The starting design is a 79-residue minibinder against a DUF2507 domain-containing protein from Bacillaceae. All structures and binding effects described here come from computation, not measurement.

Target sequence: MEEYTKIDQNTISSLVTTGAGYDIMRYQTLPDFLGQDAPYLLYLMGKNMARKTLINNYDELYEFFQYMGWGDLSLVKEKKKEMIFRLTGHIIEKRLSQDLFHIDYRIECGFLAETIQTLTGETYECLEEKYTKEKYIELTAMIT

Starting binder: SAEKAANFIRQAKAKIEDQRIIAVIDELIAAIENGDSPDEVQAVRQKLMGLKTDSPSTAFYVKLITIRARKYIDEEREN

The two are predicted to dock like this:
Amino acid sequence: MEEYTKIDQNTISSLVTTGAGYDIMRYQTLPDFLGQDAPYLLYLMGKNMARKTLINNYDELYEFFQYMGWGDLSLVKEKKKEMIFRLTGHIIEKRLSQDLFHIDYRIECGFLAETIQTLTGETYECLEEKYTKEKYIELTAMIT
Amino acid sequence: SAEKAANFIRQAKAKIEDQRIIAVIDELIAAIENGDSPDEVQAVRQKLMGLKTDSPSTAFYVKLITIRARKYIDEEREN
């Protein structure tokens, strides 16, 4: 088995894939393969991805979300024990309006939780909540 | 708010199949929706934290529920 190489910003920007290929693999094929534990396993995959991705600050985190097609991530509110982020943008609005697949944000939550832990030194866990009418996803990272 | 906390907890509860754990989560939701004191909500939260499971995904969702309840309790104590 080949050792994993950390994914940096230059590698990310050079990757190309079609939207349909990503959506089908990410929202149908992979969860179906993972079965009943998919939400937990996808979350762990997100954390593992974060550990192998060089993110040095929040601006790089936001850029990574854009390159990955995960949406426009922004910090809405920061409290002592939690950080509230919002995912917005055309792709988020399209996914919320059409509901063509069972769309989850477990990988994004795991990536966010692990990245914030790396940047702050505190352990976080993250949960998503869909605001379909308002056309955004709320990602809440909470200190554990 | 109580409504926001309860809705979050219900969404996480939907991923759990262990009826013993679900029953305590239902107690937690009821305590929040009934406007029980922060100390009473914390007591139910502690009861939930004491339950054991061999399911990693169940343990994960229980952890998220307990953290969300902590957020609600802290908010109520500030008011």

The binder sits mainly on its helix 4. At one end, its Pro56, Ser57, Phe60 and Tyr61 meet a mostly helical patch made of target Asp37, Pro39, Tyr40, Tyr43 and Arg106. Further along, binder Ile67, Arg70 and Lys71 lie against the target's strands. From helix 1, binder Phe8 rests on target Leu127.

## Candidate 1: F60L

Binder Phe60, in helix 4, lies against target Tyr40, Tyr43 and Arg106. Replacing it with leucine is predicted to be neutral, so the starting design remains the baseline. Leucine keeps the tyrosine contacts and loses Arg106, which suggests that a smaller hydrophobic group covers this aromatic patch adequately.

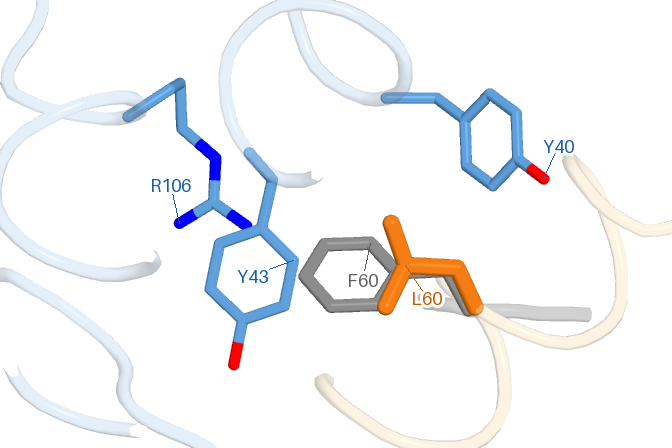
F60L beside target Tyr40, Tyr43 and Arg106, with the old side chain gray, the new one orange and target residues blue. Only one of the repeated predictions is pictured each time, with dashes for its possible hydrogen bonds; some don't hold up in repeat predictions, and the text doesn't count them.

## Candidate 2: D74T

This edit puts threonine in place of binder Asp74, a helix 4 residue with no consistent target contact. Predicted binding is essentially unchanged, and aspartate stays. Threonine finds no partner either, and although binder Lys71 now touches target Met142, that brings no evident advantage.

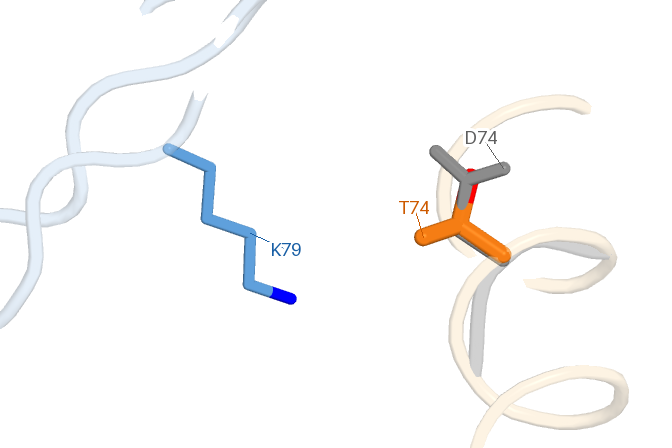
D74T near target Lys79, with the old binder overlaid on the new pose.

## Candidate 3: K4R

Binder Lys4, in helix 1, only grazes target Tyr131. Arginine here is predicted to be beneficial, and K4R enters the baseline. Arg4 lies against Tyr131 and hydrogen bonds to it and to the backbone of target Lys130, while binder Lys71 picks up target Met142. The likely advantage is the flat guanidinium group, which can rest on a ring while donating hydrogen bonds in several directions.

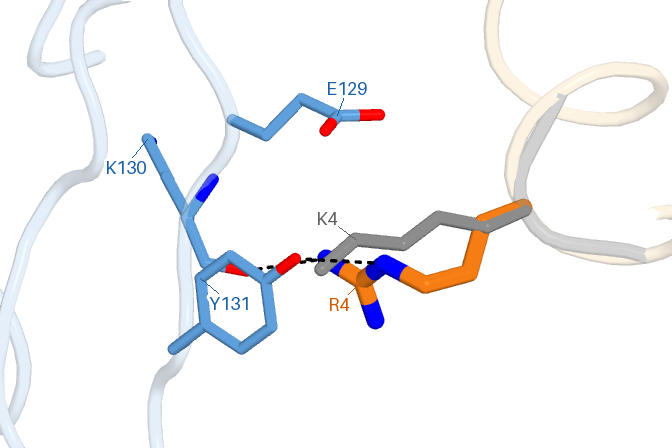
K4R with target Glu129, Lys130 and Tyr131, the old binder overlaid on the new pose.

## Candidate 4: R4L

Leucine replaces binder Arg4, which engages target Tyr131 and the Lys130 backbone. The edit is predicted to be deleterious and is dropped. Leu4 makes only glancing contact with Tyr131, and its side chain cannot hydrogen bond, which probably accounts for the loss.

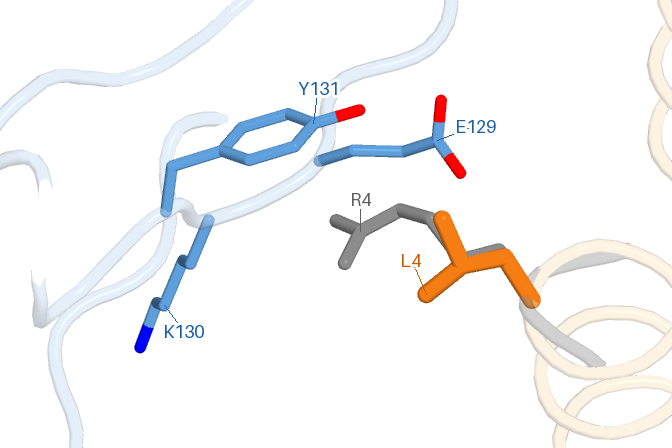
R4L beside target Glu129, Lys130 and Tyr131.

## Candidate 5: P56L

Binder Pro56, early in helix 4, rests on target Tyr40. Changing it to leucine has a deleterious predicted effect, so proline stays. The model cannot place this candidate reliably, leaving no contacts to interpret. Proline's compact, rigid ring may suit both the start of a helix and the face of a tyrosine, but that is conjecture.

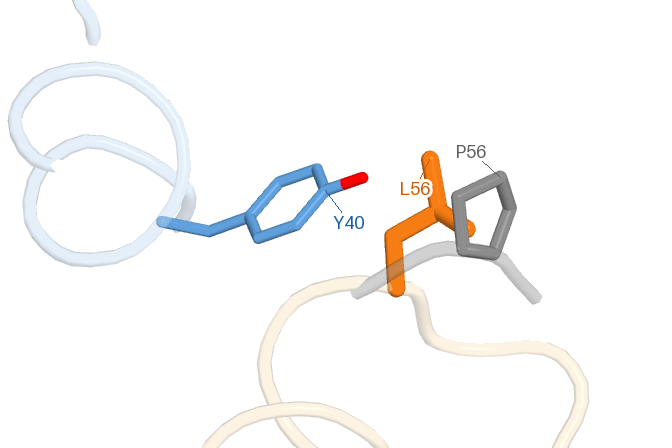
P56L beside target Tyr40.

## Candidate 6: R4H

Here binder Arg4, with its hydrogen bonds to target Lys130 and Tyr131, becomes histidine. This is predicted to be deleterious, and the baseline keeps arginine. His4 still lies against Tyr131 but forms none of those hydrogen bonds. Contact with the ring alone therefore seems insufficient, and histidine may be too short to place its polar atoms usefully.

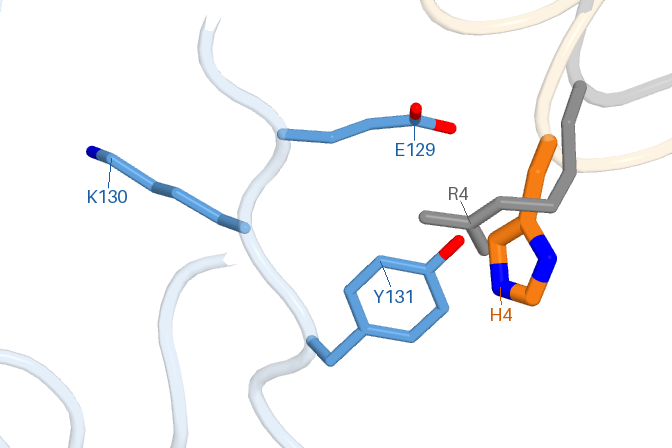
R4H beside target Glu129, Lys130 and Tyr131.

## Candidate 7: R4V

Valine takes the place of binder Arg4 opposite target Lys130 and Tyr131. The prediction is deleterious, so the edit is set aside. Val4 merely brushes target Glu129 and Tyr131. Taken with lysine, leucine and histidine, it points to a site that rewards arginine's combination of reach, flat surface and hydrogen bond donors.

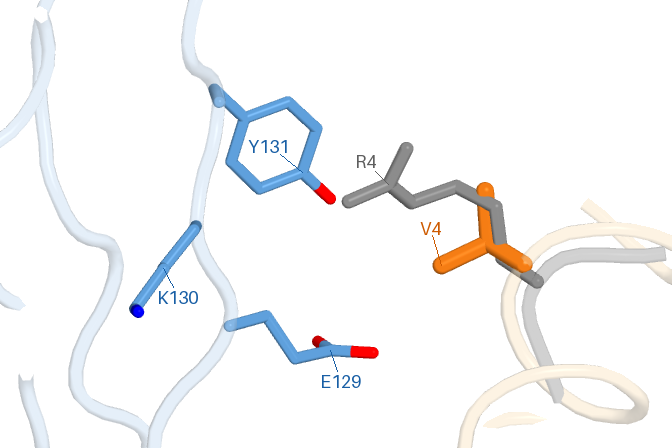
R4V beside target Glu129, Lys130 and Tyr131.

## Candidate 8: I67L

In the current baseline, binder Ile67 in helix 4 sits on target strand residues Glu125, Leu127 and Met142. Its isomer leucine is predicted to be beneficial and is carried forward.

Leu67 keeps those contacts and also reaches target Thr144. Elsewhere, binder Leu64 meets target Leu127, and binder Arg70 hydrogen bonds to the backbone of target Lys81. Leucine branches further from the backbone and generally suits helices better, so it may help the whole helix settle against the strands.

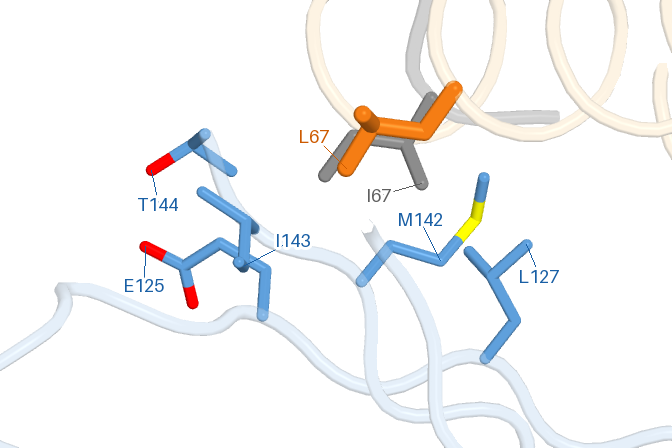
I67L among target Glu125, Leu127, Met142, Ile143 and Thr144.

## Candidate 9: L67V

Binder Leu67, which spans target Glu125, Leu127, Met142 and Thr144, becomes valine. The change is predicted to be deleterious, and leucine is retained.

Val67 touches only Met142, and the binder shifts. Its Arg4 trades target Lys130 and Tyr131 contacts for a salt bridge with target Glu138, its Phe8 gains target Thr140 and Met142, and its Lys63 stops resting on Glu125. Valine is probably too short to cover this surface in the baseline orientation.

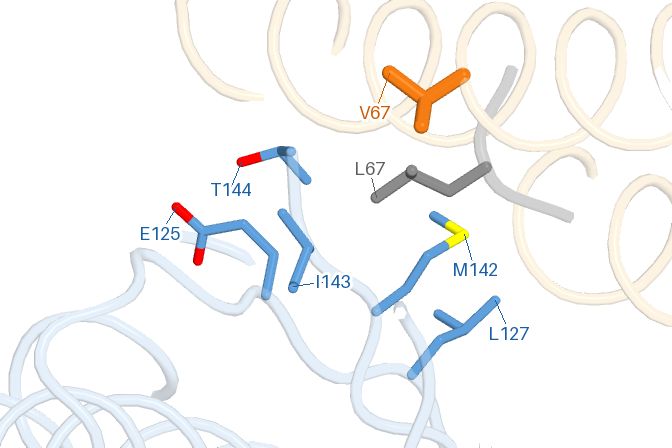
L67V among target Glu125, Leu127, Met142, Ile143 and Thr144.

## Candidate 10: L67F

Phenylalanine replaces binder Leu67 on the same patch of target Glu125, Leu127, Met142 and Thr144. This edit is predicted to be strongly deleterious and is not kept.

Phe67 holds only Met142 and Thr144, and the pose moves. Binder Lys63 loses its salt bridge with Glu125, and binder Arg4 its hydrogen bond to target Lys130. New contacts from binder Lys15 to target Pro39 and binder Phe60 to Glu125 do not compensate. The ring is likely too bulky, implying a narrow tolerance for size and shape.

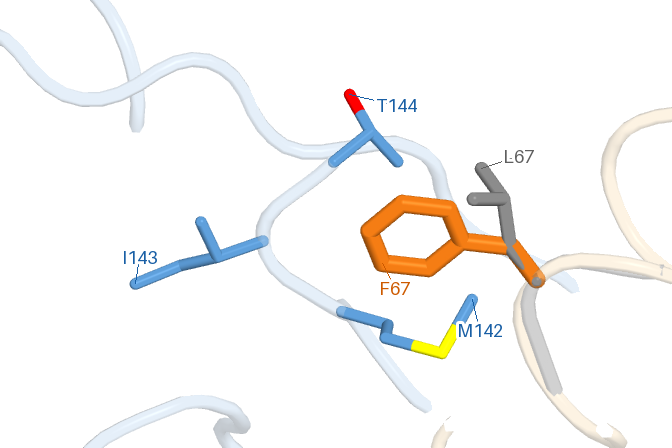
L67F with target Met142, Ile143 and Thr144, the old binder overlaid on the new pose.

## Candidate 11: L64M

Binder Leu64, a turn earlier in helix 4, contacts target Leu127. Methionine is predicted to be beneficial here and joins the baseline. Met64 reaches target Glu125 as well as Leu127, plausibly because a long, flexible chain can follow the strand surface. Binder Asp74 also moves away from the like-charged target Glu82, which may help, while binder Arg70 loses its hydrogen bond to target Lys81.

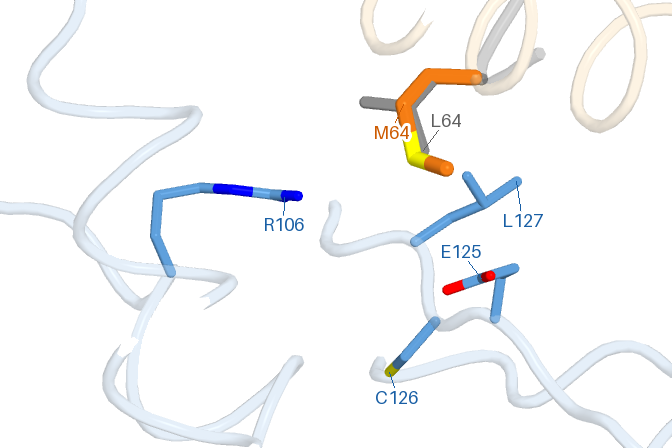
L64M near target Arg106, Glu125, Cys126 and Leu127.

## Candidate 12: A12E

Binder Ala12, in helix 1, has no consistent target contact and is changed to glutamate. The predicted effect is strongly beneficial, making this candidate the new baseline.

Glu12 forms a salt bridge with target Arg106, probably giving helix 1 an anchor that alanine could not supply. Helix 4 adjusts too: binder Tyr61 hydrogen bonds to target Asp37, binder Leu67 contacts target Met142, and binder Arg70 regains the target Lys81 backbone. A hydrogen bond from binder Lys71 to target Thr140 is lost.

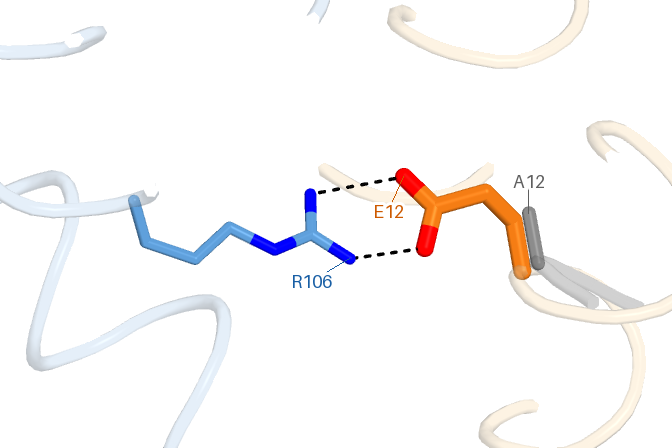
A12E beside target Arg106.

## Candidate 13: Y61L

Binder Tyr61, in helix 4, hydrogen bonds to target Asp37 and leans on target Tyr40. Leucine in its place is predicted to be neutral, so the baseline stands.

Leu61 only skims target Pro39 and Arg106. Binder Phe60 gains Pro39, while binder Ser57, Met64 and Arg70 give up contacts and binder Lys15 approaches the like-charged Arg106. The contacts do not explain why this costs so little, but the tyrosine appears dispensable.

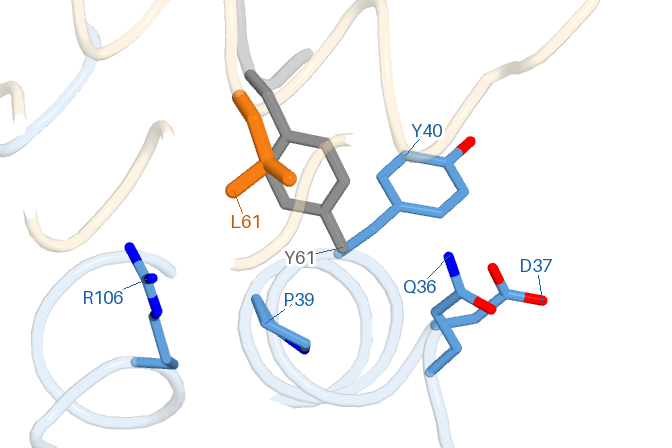
Y61L near target Gln36, Asp37, Pro39, Tyr40 and Arg106.

## Candidate 14: K71V

Binder Lys71, in helix 4, now forms a salt bridge with target Glu138 and lies across target Thr140 and Met142. Swapping it for valine is predicted to be deleterious, and lysine stays. Val71 retains only Met142, and binder Arg70 lets go of target Lys81. Lysine seems to serve both as a hydrocarbon stem against the strand and as a charge at the tip, and valine replaces only part of the stem.

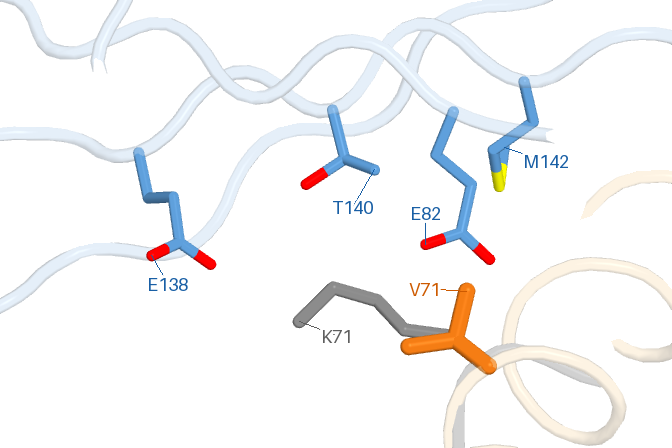
K71V among target Glu82, Glu138, Thr140 and Met142.

## Candidate 15: Y61M

Methionine replaces binder Tyr61, the partner of target Asp37 and Tyr40. The prediction is neutral, and the edit is not adopted.

Met61 and binder Phe60 both touch target Pro39, while binder Phe8 and Lys71 gain target Glu129, the latter through a salt bridge. Binder Leu67 loses target Met142, and binder Arg70 loses target Lys81. These shifts may cancel out, though the leucine result suggests the position is simply tolerant.

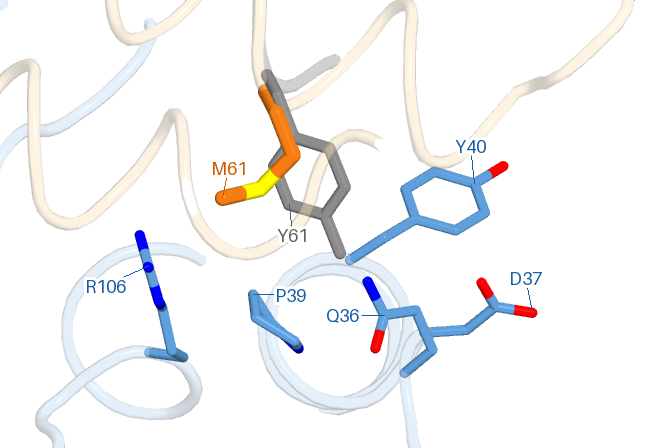
Y61M near target Gln36, Asp37, Pro39, Tyr40 and Arg106.

## Candidate 16: R68N

Binder Arg68, in helix 4, stretches over target Leu127 and Glu129 and forms a salt bridge with the latter. Asparagine is predicted to be deleterious, so arginine remains. Asn68 hardly reaches Leu127, and the salt bridge is gone, as are the contacts of binder Glu17 with target Gln36 and binder Leu67 with target Met142. Lost length and lost charge are both plausible causes, and this edit cannot separate them.

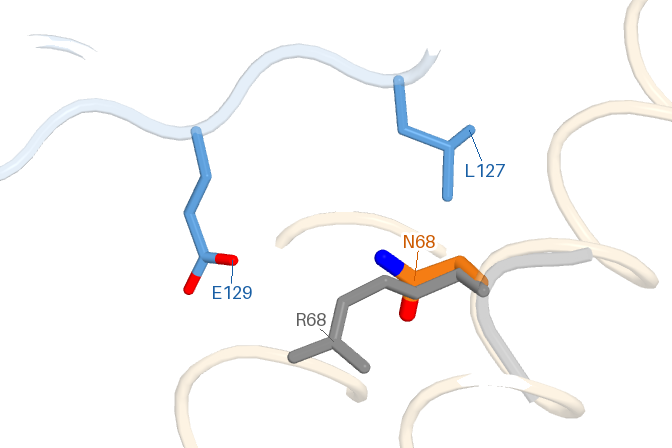
R68N beside target Leu127 and Glu129.

## Candidate 17: E17S

Binder Glu17, a loop residue that hydrogen bonds to target Gln36, becomes serine. Predicted binding stays about level, and glutamate is kept. Ser17 has no lasting target contact, so that hydrogen bond probably contributes little, as is common for polar contacts between loops.

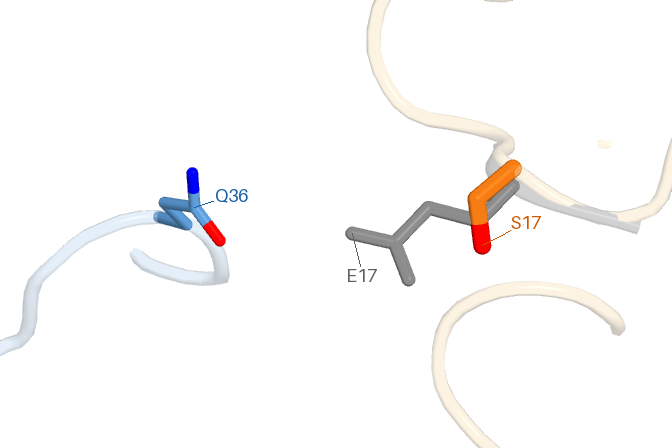
E17S beside target Gln36.

## The best design and what the target wants

Candidate 12 is the best design overall. It carries K4R, A12E, L64M and I67L and is predicted to bind far better than the start, with a confidently modelled interface.

Final binder: SAERAANFIRQEKAKIEDQRIIAVIDELIAAIENGDSPDEVQAVRQKLMGLKTDSPSTAFYVKMITLRARKYIDEEREN

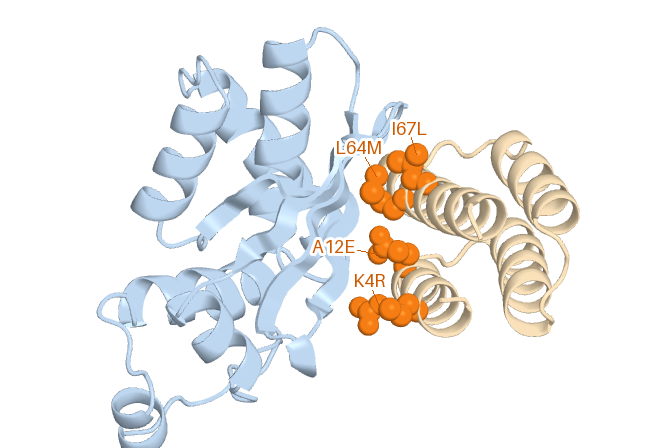
The whole final complex, with the target pale blue, the binder pale orange and side chains that differ from the start as orange spheres.

The predictions favor a helix that lays well-fitted aliphatic side chains across target Glu125, Leu127, Met142 and Thr144, with methionine at binder position 64 and leucine at 67. Around these, they favor long charged side chains: binder Arg4 at target Lys130 and Tyr131, binder Arg68 at target Glu129, and binder Lys71 at target Glu138. Binder Glu12, opposite target Arg106, gives the largest predicted gain.

Binder positions 17, 60, 61 and 74 tolerate the replacements tried. The predictions argue against β-branched residues or phenylalanine at binder position 67, against shortening the basic side chains at 4, 68 and 71, and against exchanging binder Pro56 for leucine where it rests on target Tyr40.